Engineer: The target is small ribosomal subunit protein bS6: MRHYEVMVILDPDLEERAVSPLIETFLAVVRNGGGKVEKVDTWGRRRLSYEINKKPEGIYSVIDINATPDVVKELDRQLNLNESVLRTKVLRPETH

The starting nanobody, numbered sequentially along its chain, is: EVQLVESGGGLVQAGGSLRLSCVASGITLFKGILAWYRQPPGNERDWVATILNDKPYYADSVKGRFTVSRDNAKNTLYLQMNSLEPEDTATYYCWDLKHVIWGQGTLVTVSS

Structure prediction before any mutation:
């Protein structure tokens, strides 16, 4: 298991009440793969440095998890299949 | 108009089985993100199972006992619940994340 930070930029037109359920839905990938969700931090709307899909803003959420590389790869894959997800970035904020 | 209707709830003894249905109209289930949630009496709504894009996912408490599936021809999401326990007592809701709608819920009561 390794610590990962997954940044997710969501469609700003997504209804506010759908943000947490959307994130929770994707966290199922982590839990079903034997990983742990340490923290979910949603930052609200922020202006993007350039437009993604004609949208100058996005809803940022940062997810701290402990999981295997395969689980993180599957999470990233599922996120990128969803039309409400504009961008993802997977980071390892620490080395061994 | 997008509409979700759950059915199949009822009273069942521990160890028994039920199959819940959620019929959707106004959307194609194949393209939607659909989930089952449940709300135990006096508690918050908990996630149960999801078909996410192309795969099913389950909460640990139901893994191995519950199976989520869909029938695209009938535009219906199913939840097969086996080996039911009293802790499974709840109102079960179908959720369409894309359209941000819930169904009315179907009550499942599991007696000891």
């Amino acid at each position: 298991m390794r610590h990962y930070e997954v940044m997710v930029i969501l469609d700003p037109d997504l209804e506010e009440r759908a943000v947490s359920p959307l994130i929770e839905t994707f966290l199922a990938v982590v839990r079903n793969g034997g990983g742990k969700v340490e923290k979910v931090d949603t930052w609200g709307r922020r202006r993007l440095s350039y437009e993604i899909n004609k949208k100058p803003e996005g809803i940022y959420s940062v997810i701290d998890i402990n999981a295997t590389p395969d689980v993180v790869k599957e999470l990233d894959r599922q996120l990128n299949l969803n039309e409400s997800v504009l961008r993802t970035k997977v980071l390892r904020p620490e080395t061994h | 108009e997008v509409q979700l209707v759950e059915s199949g709830g009822g009273l069942v003894q521990a160890g028994g089985s039920l199959r819940l249905s959620c019929v959707a109209s106004g959307i194609t289930l194949f393209k939607g993100i659909l989930a089952w949630y449940r709300q135990p009496p006096g508690n918050e709504r908990d996630w149960v199972a999801t078909i996410l894009n192309d795969k099913p996912y389950y909460a640990d408490s139901v893994k191995g006992r519950f199976t989520v599936s869909r029938d695209n021809a009938k535009n219906t999401l199913y939840l097969q619940m086996n080996s039911l326990e009293p802790e499974d007592t709840a109102t079960y809701y179908c959720w369409d994340l894309k359209h941000v709608i819930w169904g009315q819920g179907t009550l499942v009561t599991v007696s000891s």

Where does it sit?

Analyst: Against the target's helical stretches Arg17 to Asn32 and Glu74 to Leu81, and nearby loops. All structures and outcomes here are model predictions, not experimental results. Each mutant is compared with the baseline, the best design so far.

Engineer: Binder Leu52, in CDR2, rests on target Phe26 and Gln78. Does phenylalanine in its place disrupt association?

Analyst: Yes, predicted association suffers, and no reliable pose emerges. The ring may be too bulky here.

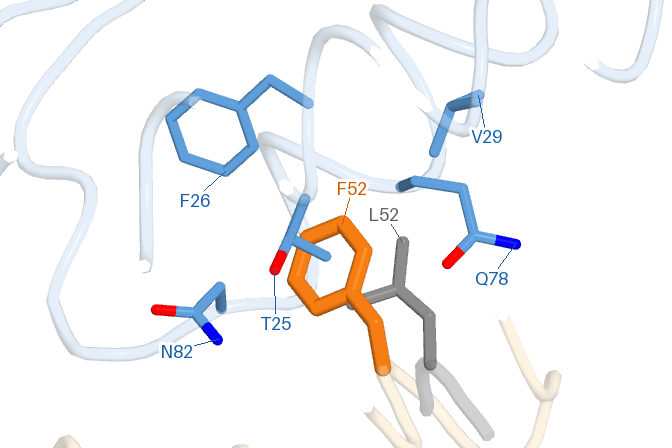
Phenylalanine in place of Leu52 near target Phe26 and Gln78, with the old side chain gray, the new orange and target residues blue. Only one of the repeated predictions is pictured each time, with dashes for its possible hydrogen bonds; the text counts only contacts that most of the models share.

Engineer: Binder Asn53 hydrogen-bonds to target Gln78 and touches Leu81, while Lys98 forms a salt bridge with target Glu83. Would serine at 53 with phenylalanine at 98 compromise the hold?

Analyst: Yes, the modelled hold loosens and placement is uncertain. Either lost polar pairing could be responsible.

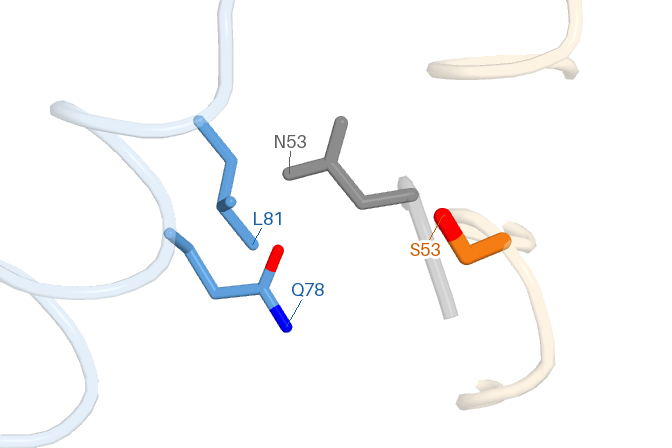
Serine in place of Asn53, overlaid on the baseline pose, near target Gln78 and Leu81.

Engineer: Binder Tyr57 lies on target Ala28, Val29 and Asn32 and hydrogen-bonds to Glu74. Is binding better with serine there, or not?

Analyst: It's predicted to be worse, with no dependable pose. Serine is probably too small to cover that patch.

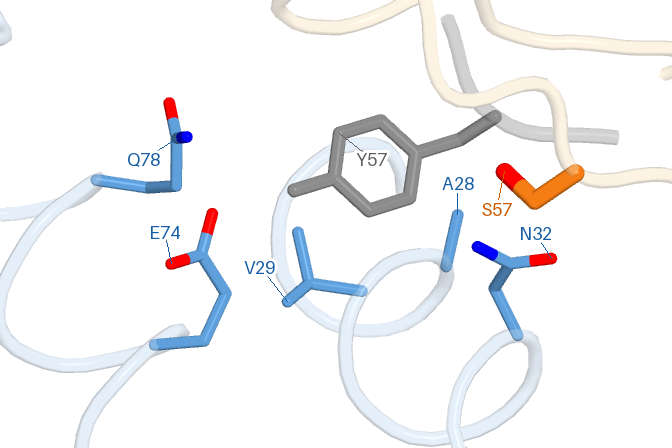
Serine in place of Tyr57, near target Ala28, Val29, Asn32 and Glu74.

Engineer: Binder Asn53 and Asp54 both hydrogen-bond to target Gln78, and Asp54 pairs with Arg77. My colleague thinks leucine at 53 with asparagine at 54 binds more poorly. Is that true?

Analyst: The prediction agrees, and the pose is unresolved. Leucine's side chain cannot hydrogen-bond and asparagine has no charge, so either might matter.

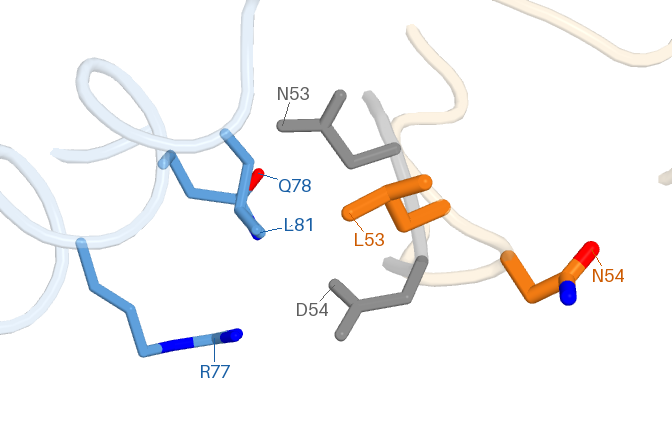
Leucine and asparagine in place of Asn53 and Asp54, overlaid on the baseline pose, near target Arg77 and Gln78.

Engineer: Does leucine in place of binder Tyr57, on target Ala28, Val29, Asn32 and Glu74, help or hurt?

Analyst: It helps predicted binding and becomes the baseline. Leucine keeps the first three contacts but not the Glu74 bond, and binder Asn53 loses some contacts. A compact hydrophobic group seems to suit this helix face.

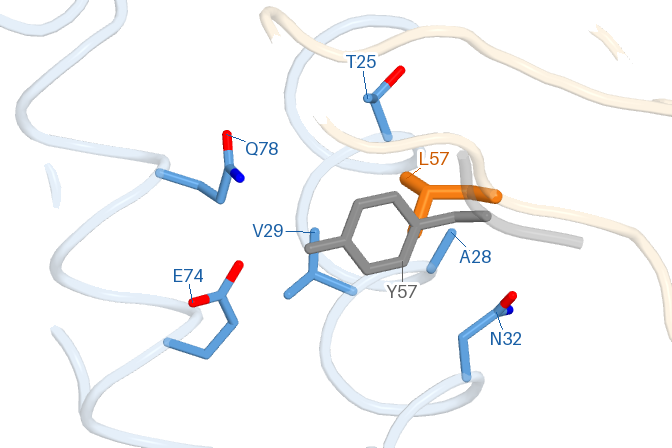
Leucine in place of Tyr57, near target Ala28, Val29 and Asn32.

Engineer: Binder Lys55 touches target Gln78 and forms a salt bridge with Glu74. Does leucine there give the target a stronger partner?

Analyst: Yes, a stronger one by prediction, so it is kept. Leucine touches both residues and adds target Val29. Covering that nonpolar side chain apparently outweighs the salt bridge.

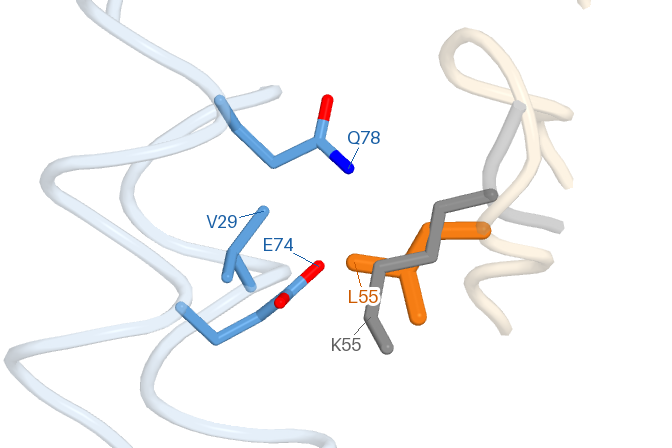
Leucine in place of Lys55, near target Val29, Glu74 and Gln78.

Engineer: Binder Thr50 only grazes target Thr25. Does aspartate in its place disrupt association?

Analyst: Yes, severely in the model, leaving no credible pose. A charge at the interface may lose its water without gaining a partner.

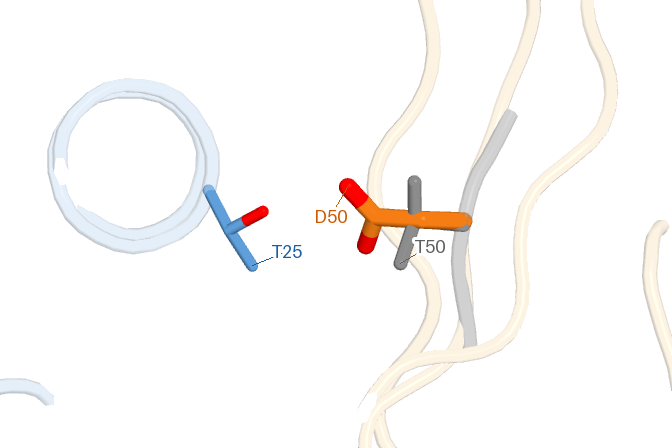
Aspartate in place of Thr50, overlaid on the baseline pose, near target Thr25.

Engineer: Binder Leu55 spans target Val29, Glu74 and Gln78. Would phenylalanine there compromise the hold?

Analyst: Yes, the computed hold weakens. The ring misses Gln78, and binder Tyr58 loses its backbone hydrogen bond to target Asn32. The extra bulk may shift the loop.

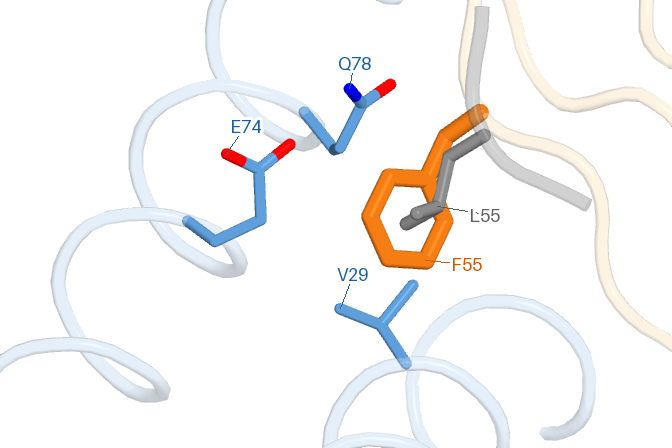
Phenylalanine in place of Leu55, near target Val29, Glu74 and Gln78.

Engineer: In CDR3, binder Val100 touches target Glu15 and Arg17. Is binding better with tryptophan there, or not?

Analyst: Better, the model says, and it joins the baseline. Tryptophan lies on target Arg17, Ala18 and Pro21, though binder Leu97 lets go of Leu22. The broad ring probably covers more of the helix.

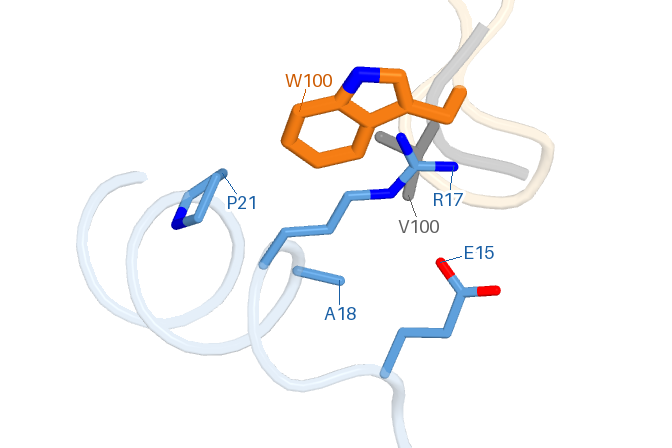
Tryptophan in place of Val100, near target Arg17, Ala18 and Pro21.

Engineer: Binder Leu97 rests on target Pro21. Is my colleague justified in expecting poorer binding with glycine there?

Analyst: Yes, predicted binding is far poorer, with no settled pose. Glycine removes the side chain and may also loosen the loop.

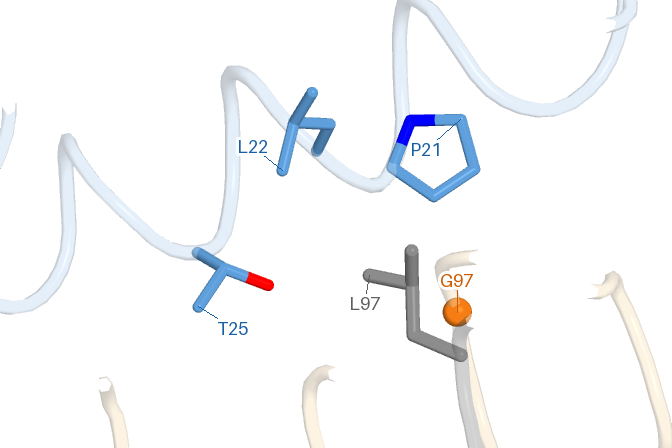
Glycine in place of Leu97, near target Pro21 and Leu22.

Engineer: Binder Tyr58 hydrogen-bonds through its backbone to target Asn32. Does glutamate there help or hurt?

Analyst: It hurts predicted binding badly. That bond goes, and binder Trp47 and Leu55 lose contacts, although Leu97 regains target Leu22. Glutamate has the same backbone, so tyrosine's ring may help position this stretch.

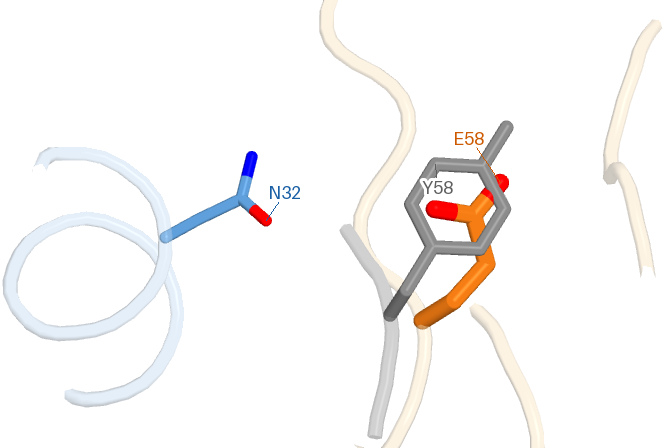
Glutamate in place of Tyr58, near target Asn32.

Engineer: Binder Asp54 pairs with target Arg77 and Gln78 but sits near the like-charged Glu74. Leu55 covers target Val29, Glu74 and Gln78. Do lysine at 54 and phenylalanine at 55 make a stronger partner?

Analyst: No, a much weaker one is predicted. Phenylalanine keeps those contacts, but lysine finds no lasting partner, and binder Trp47 and Tyr58 detach. Phenylalanine alone is already unfavorable, and repulsion from Arg77 may add to that.

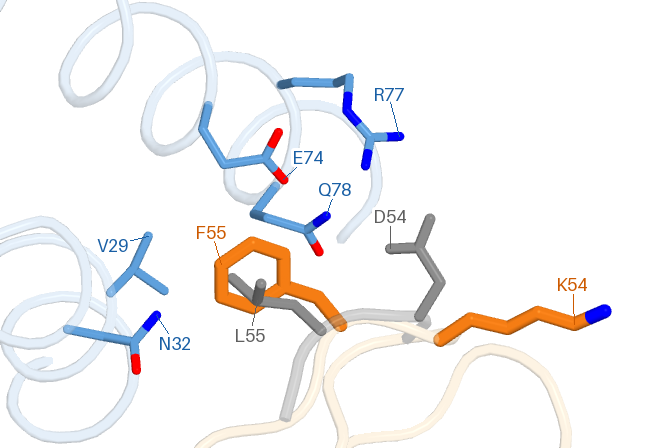
Lysine and phenylalanine in place of Asp54 and Leu55, near target Val29, Glu74, Arg77 and Gln78.

Engineer: Binder Trp95 touches target Pro21, and Asp54 still engages target Arg77 and Gln78. Does alanine at 54 with phenylalanine at 95 disrupt association?

Analyst: Yes, modelled association weakens. Neither new residue stays in contact, and either loss could explain it.

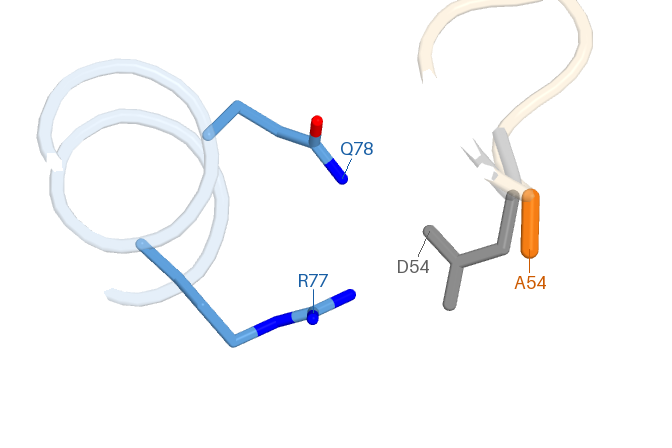
Alanine in place of Asp54, near target Arg77 and Gln78.

Engineer: Binder Leu34, in CDR1, has no lasting target contact, while Leu97 touches target Pro21. Would threonine at 34 with tryptophan at 97 compromise the hold?

Analyst: Unlikely; the predicted hold tightens, and both carry forward. Tryptophan reaches target Leu14, Ala18 and Leu22 and hydrogen-bonds to Ala18's backbone, while threonine stays off the target. The ring plausibly suits this nonpolar patch, but the two mutations' effects can't be separated.

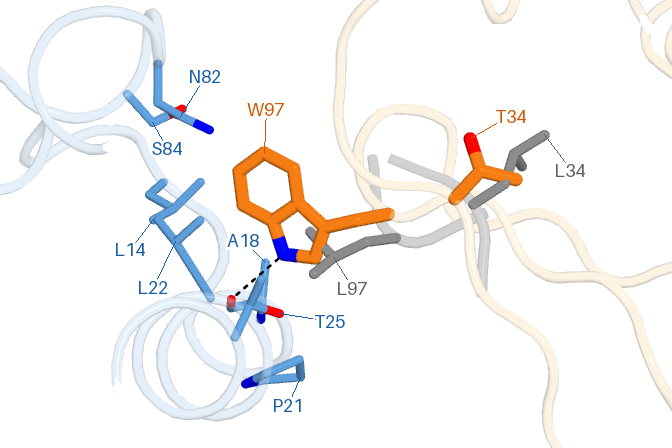
Threonine and tryptophan in place of Leu34 and Leu97, with target Leu14, Ala18 and Leu22.

Engineer: Binder Ile33 sits against target Thr25. Is binding better with tyrosine there, or not?

Analyst: It's far worse in the prediction. Tyrosine makes no stable contact, Trp97 loses its hydrogen bond, and Trp100 leaves target Ala18 and Pro21. The larger ring may displace CDR3.

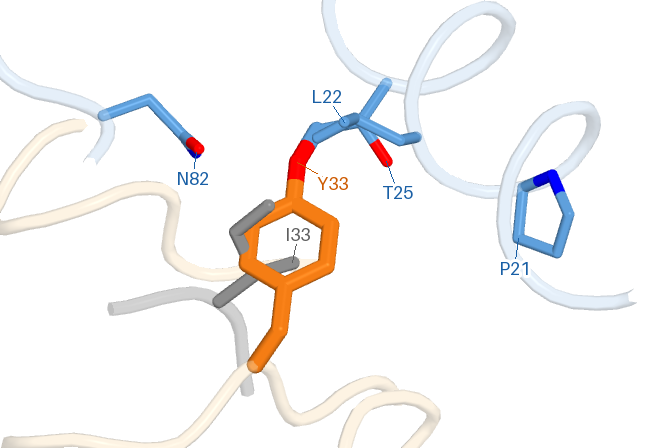
Tyrosine in place of Ile33, near target Pro21, Leu22 and Thr25.

Engineer: Binder Leu57 covers target Ala28, Val29 and Asn32. My colleague suspects that restoring tyrosine weakens binding. Does it?

Analyst: Yes, greatly, according to the model, which finds no convincing pose. That again suggests leucine's size fits this patch.

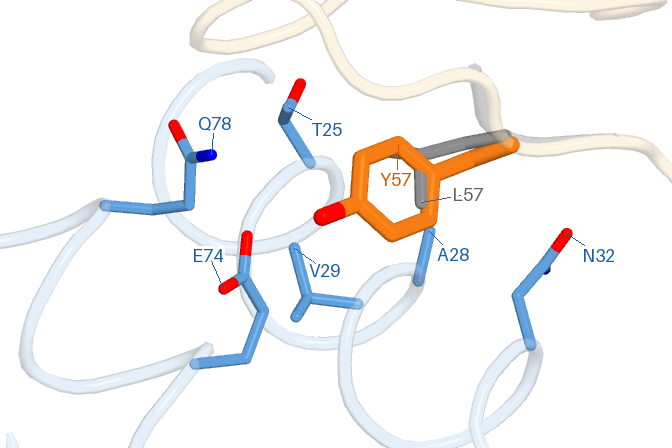
Tyrosine in place of Leu57, overlaid on the baseline pose, near target Ala28, Val29 and Asn32.

Engineer: Binder Leu52 touches target Thr25, Phe26 and Gln78, and Asn53 engages target Gln78 and Leu81. Does valine at 52 with serine at 53 help or hurt?

Analyst: It hurts computed binding sharply, and the pose is in doubt. Both side chains are shorter, so either may fall short of its partners.

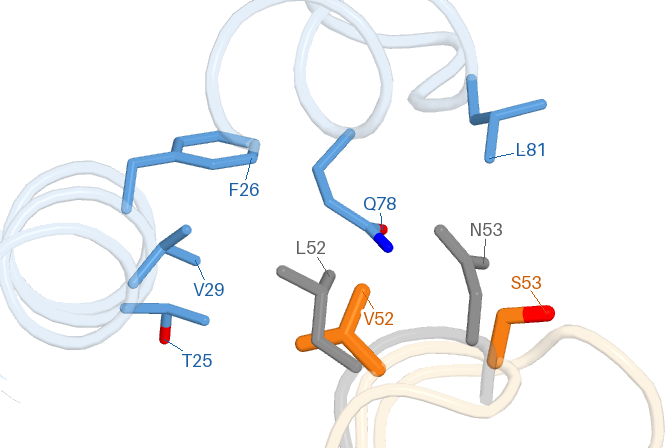
Valine and serine in place of Leu52 and Asn53, overlaid on the baseline pose, near target Phe26, Gln78 and Leu81.

Engineer: Does proline in place of binder Leu55, on target Val29, Glu74 and Gln78, make a stronger partner?

Analyst: No, it is expected to be far weaker, with no trustworthy pose. Proline has less reach and may distort the backbone.

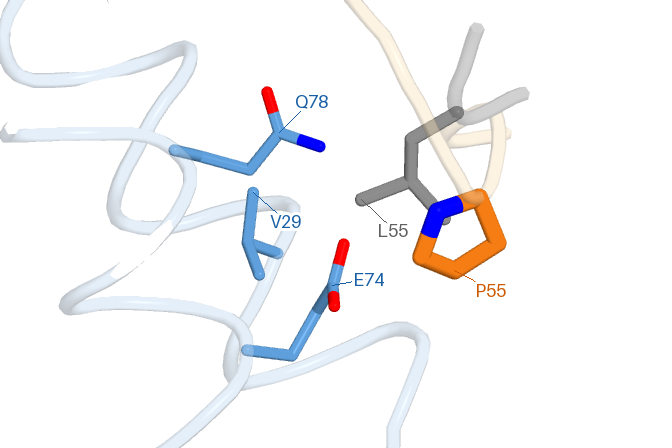
Proline in place of Leu55, overlaid on the baseline pose, near target Val29, Glu74 and Gln78.

Engineer: Which design is best overall?

Analyst: The one with Thr34, Leu55, Leu57, Trp97 and Trp100. It has a confidently modelled interface and is predicted to bind far better than the start: EVQLVESGGGLVQAGGSLRLSCVASGITLFKGITAWYRQPPGNERDWVATILNDLPLYADSVKGRFTVSRDNAKNTLYLQMNSLEPEDTATYYCWDWKHWIWGQGTLVTVSS

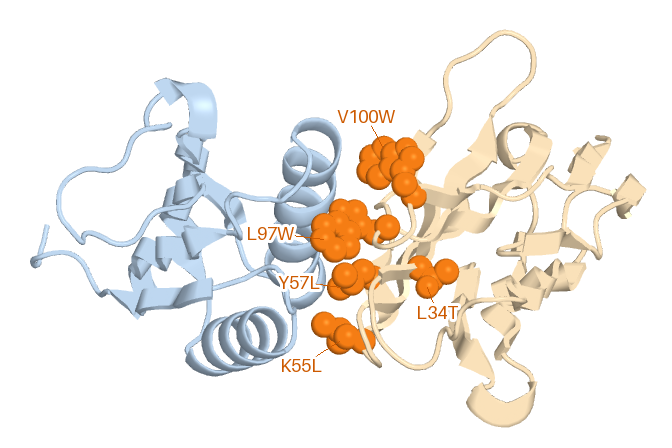
The final complex, with the target pale blue, the binder pale orange and the changed side chains as orange spheres.

Engineer: What does this target want from a binder?

Analyst: The predictions favor leucines at binder positions 52, 55 and 57, covering the target's Thr25 to Asn32 helix and reaching Glu74 and Gln78. They also favor broad rings in CDR3: Trp100 over target Arg17, Ala18 and Pro21, and Trp97, modelled together with Thr34, over Leu14, Ala18 and Leu22.

Binder Ile33, Trp47 and Tyr58 support this arrangement. Asn53 and Lys98 supply polar links to target Gln78 and Glu83, though neither is mutated alone.

The predictions argue against aromatic rings at 33, 52, 55 and 57, acidic side chains at 50 and 58, proline at 55, serine at 57 and glycine at 97.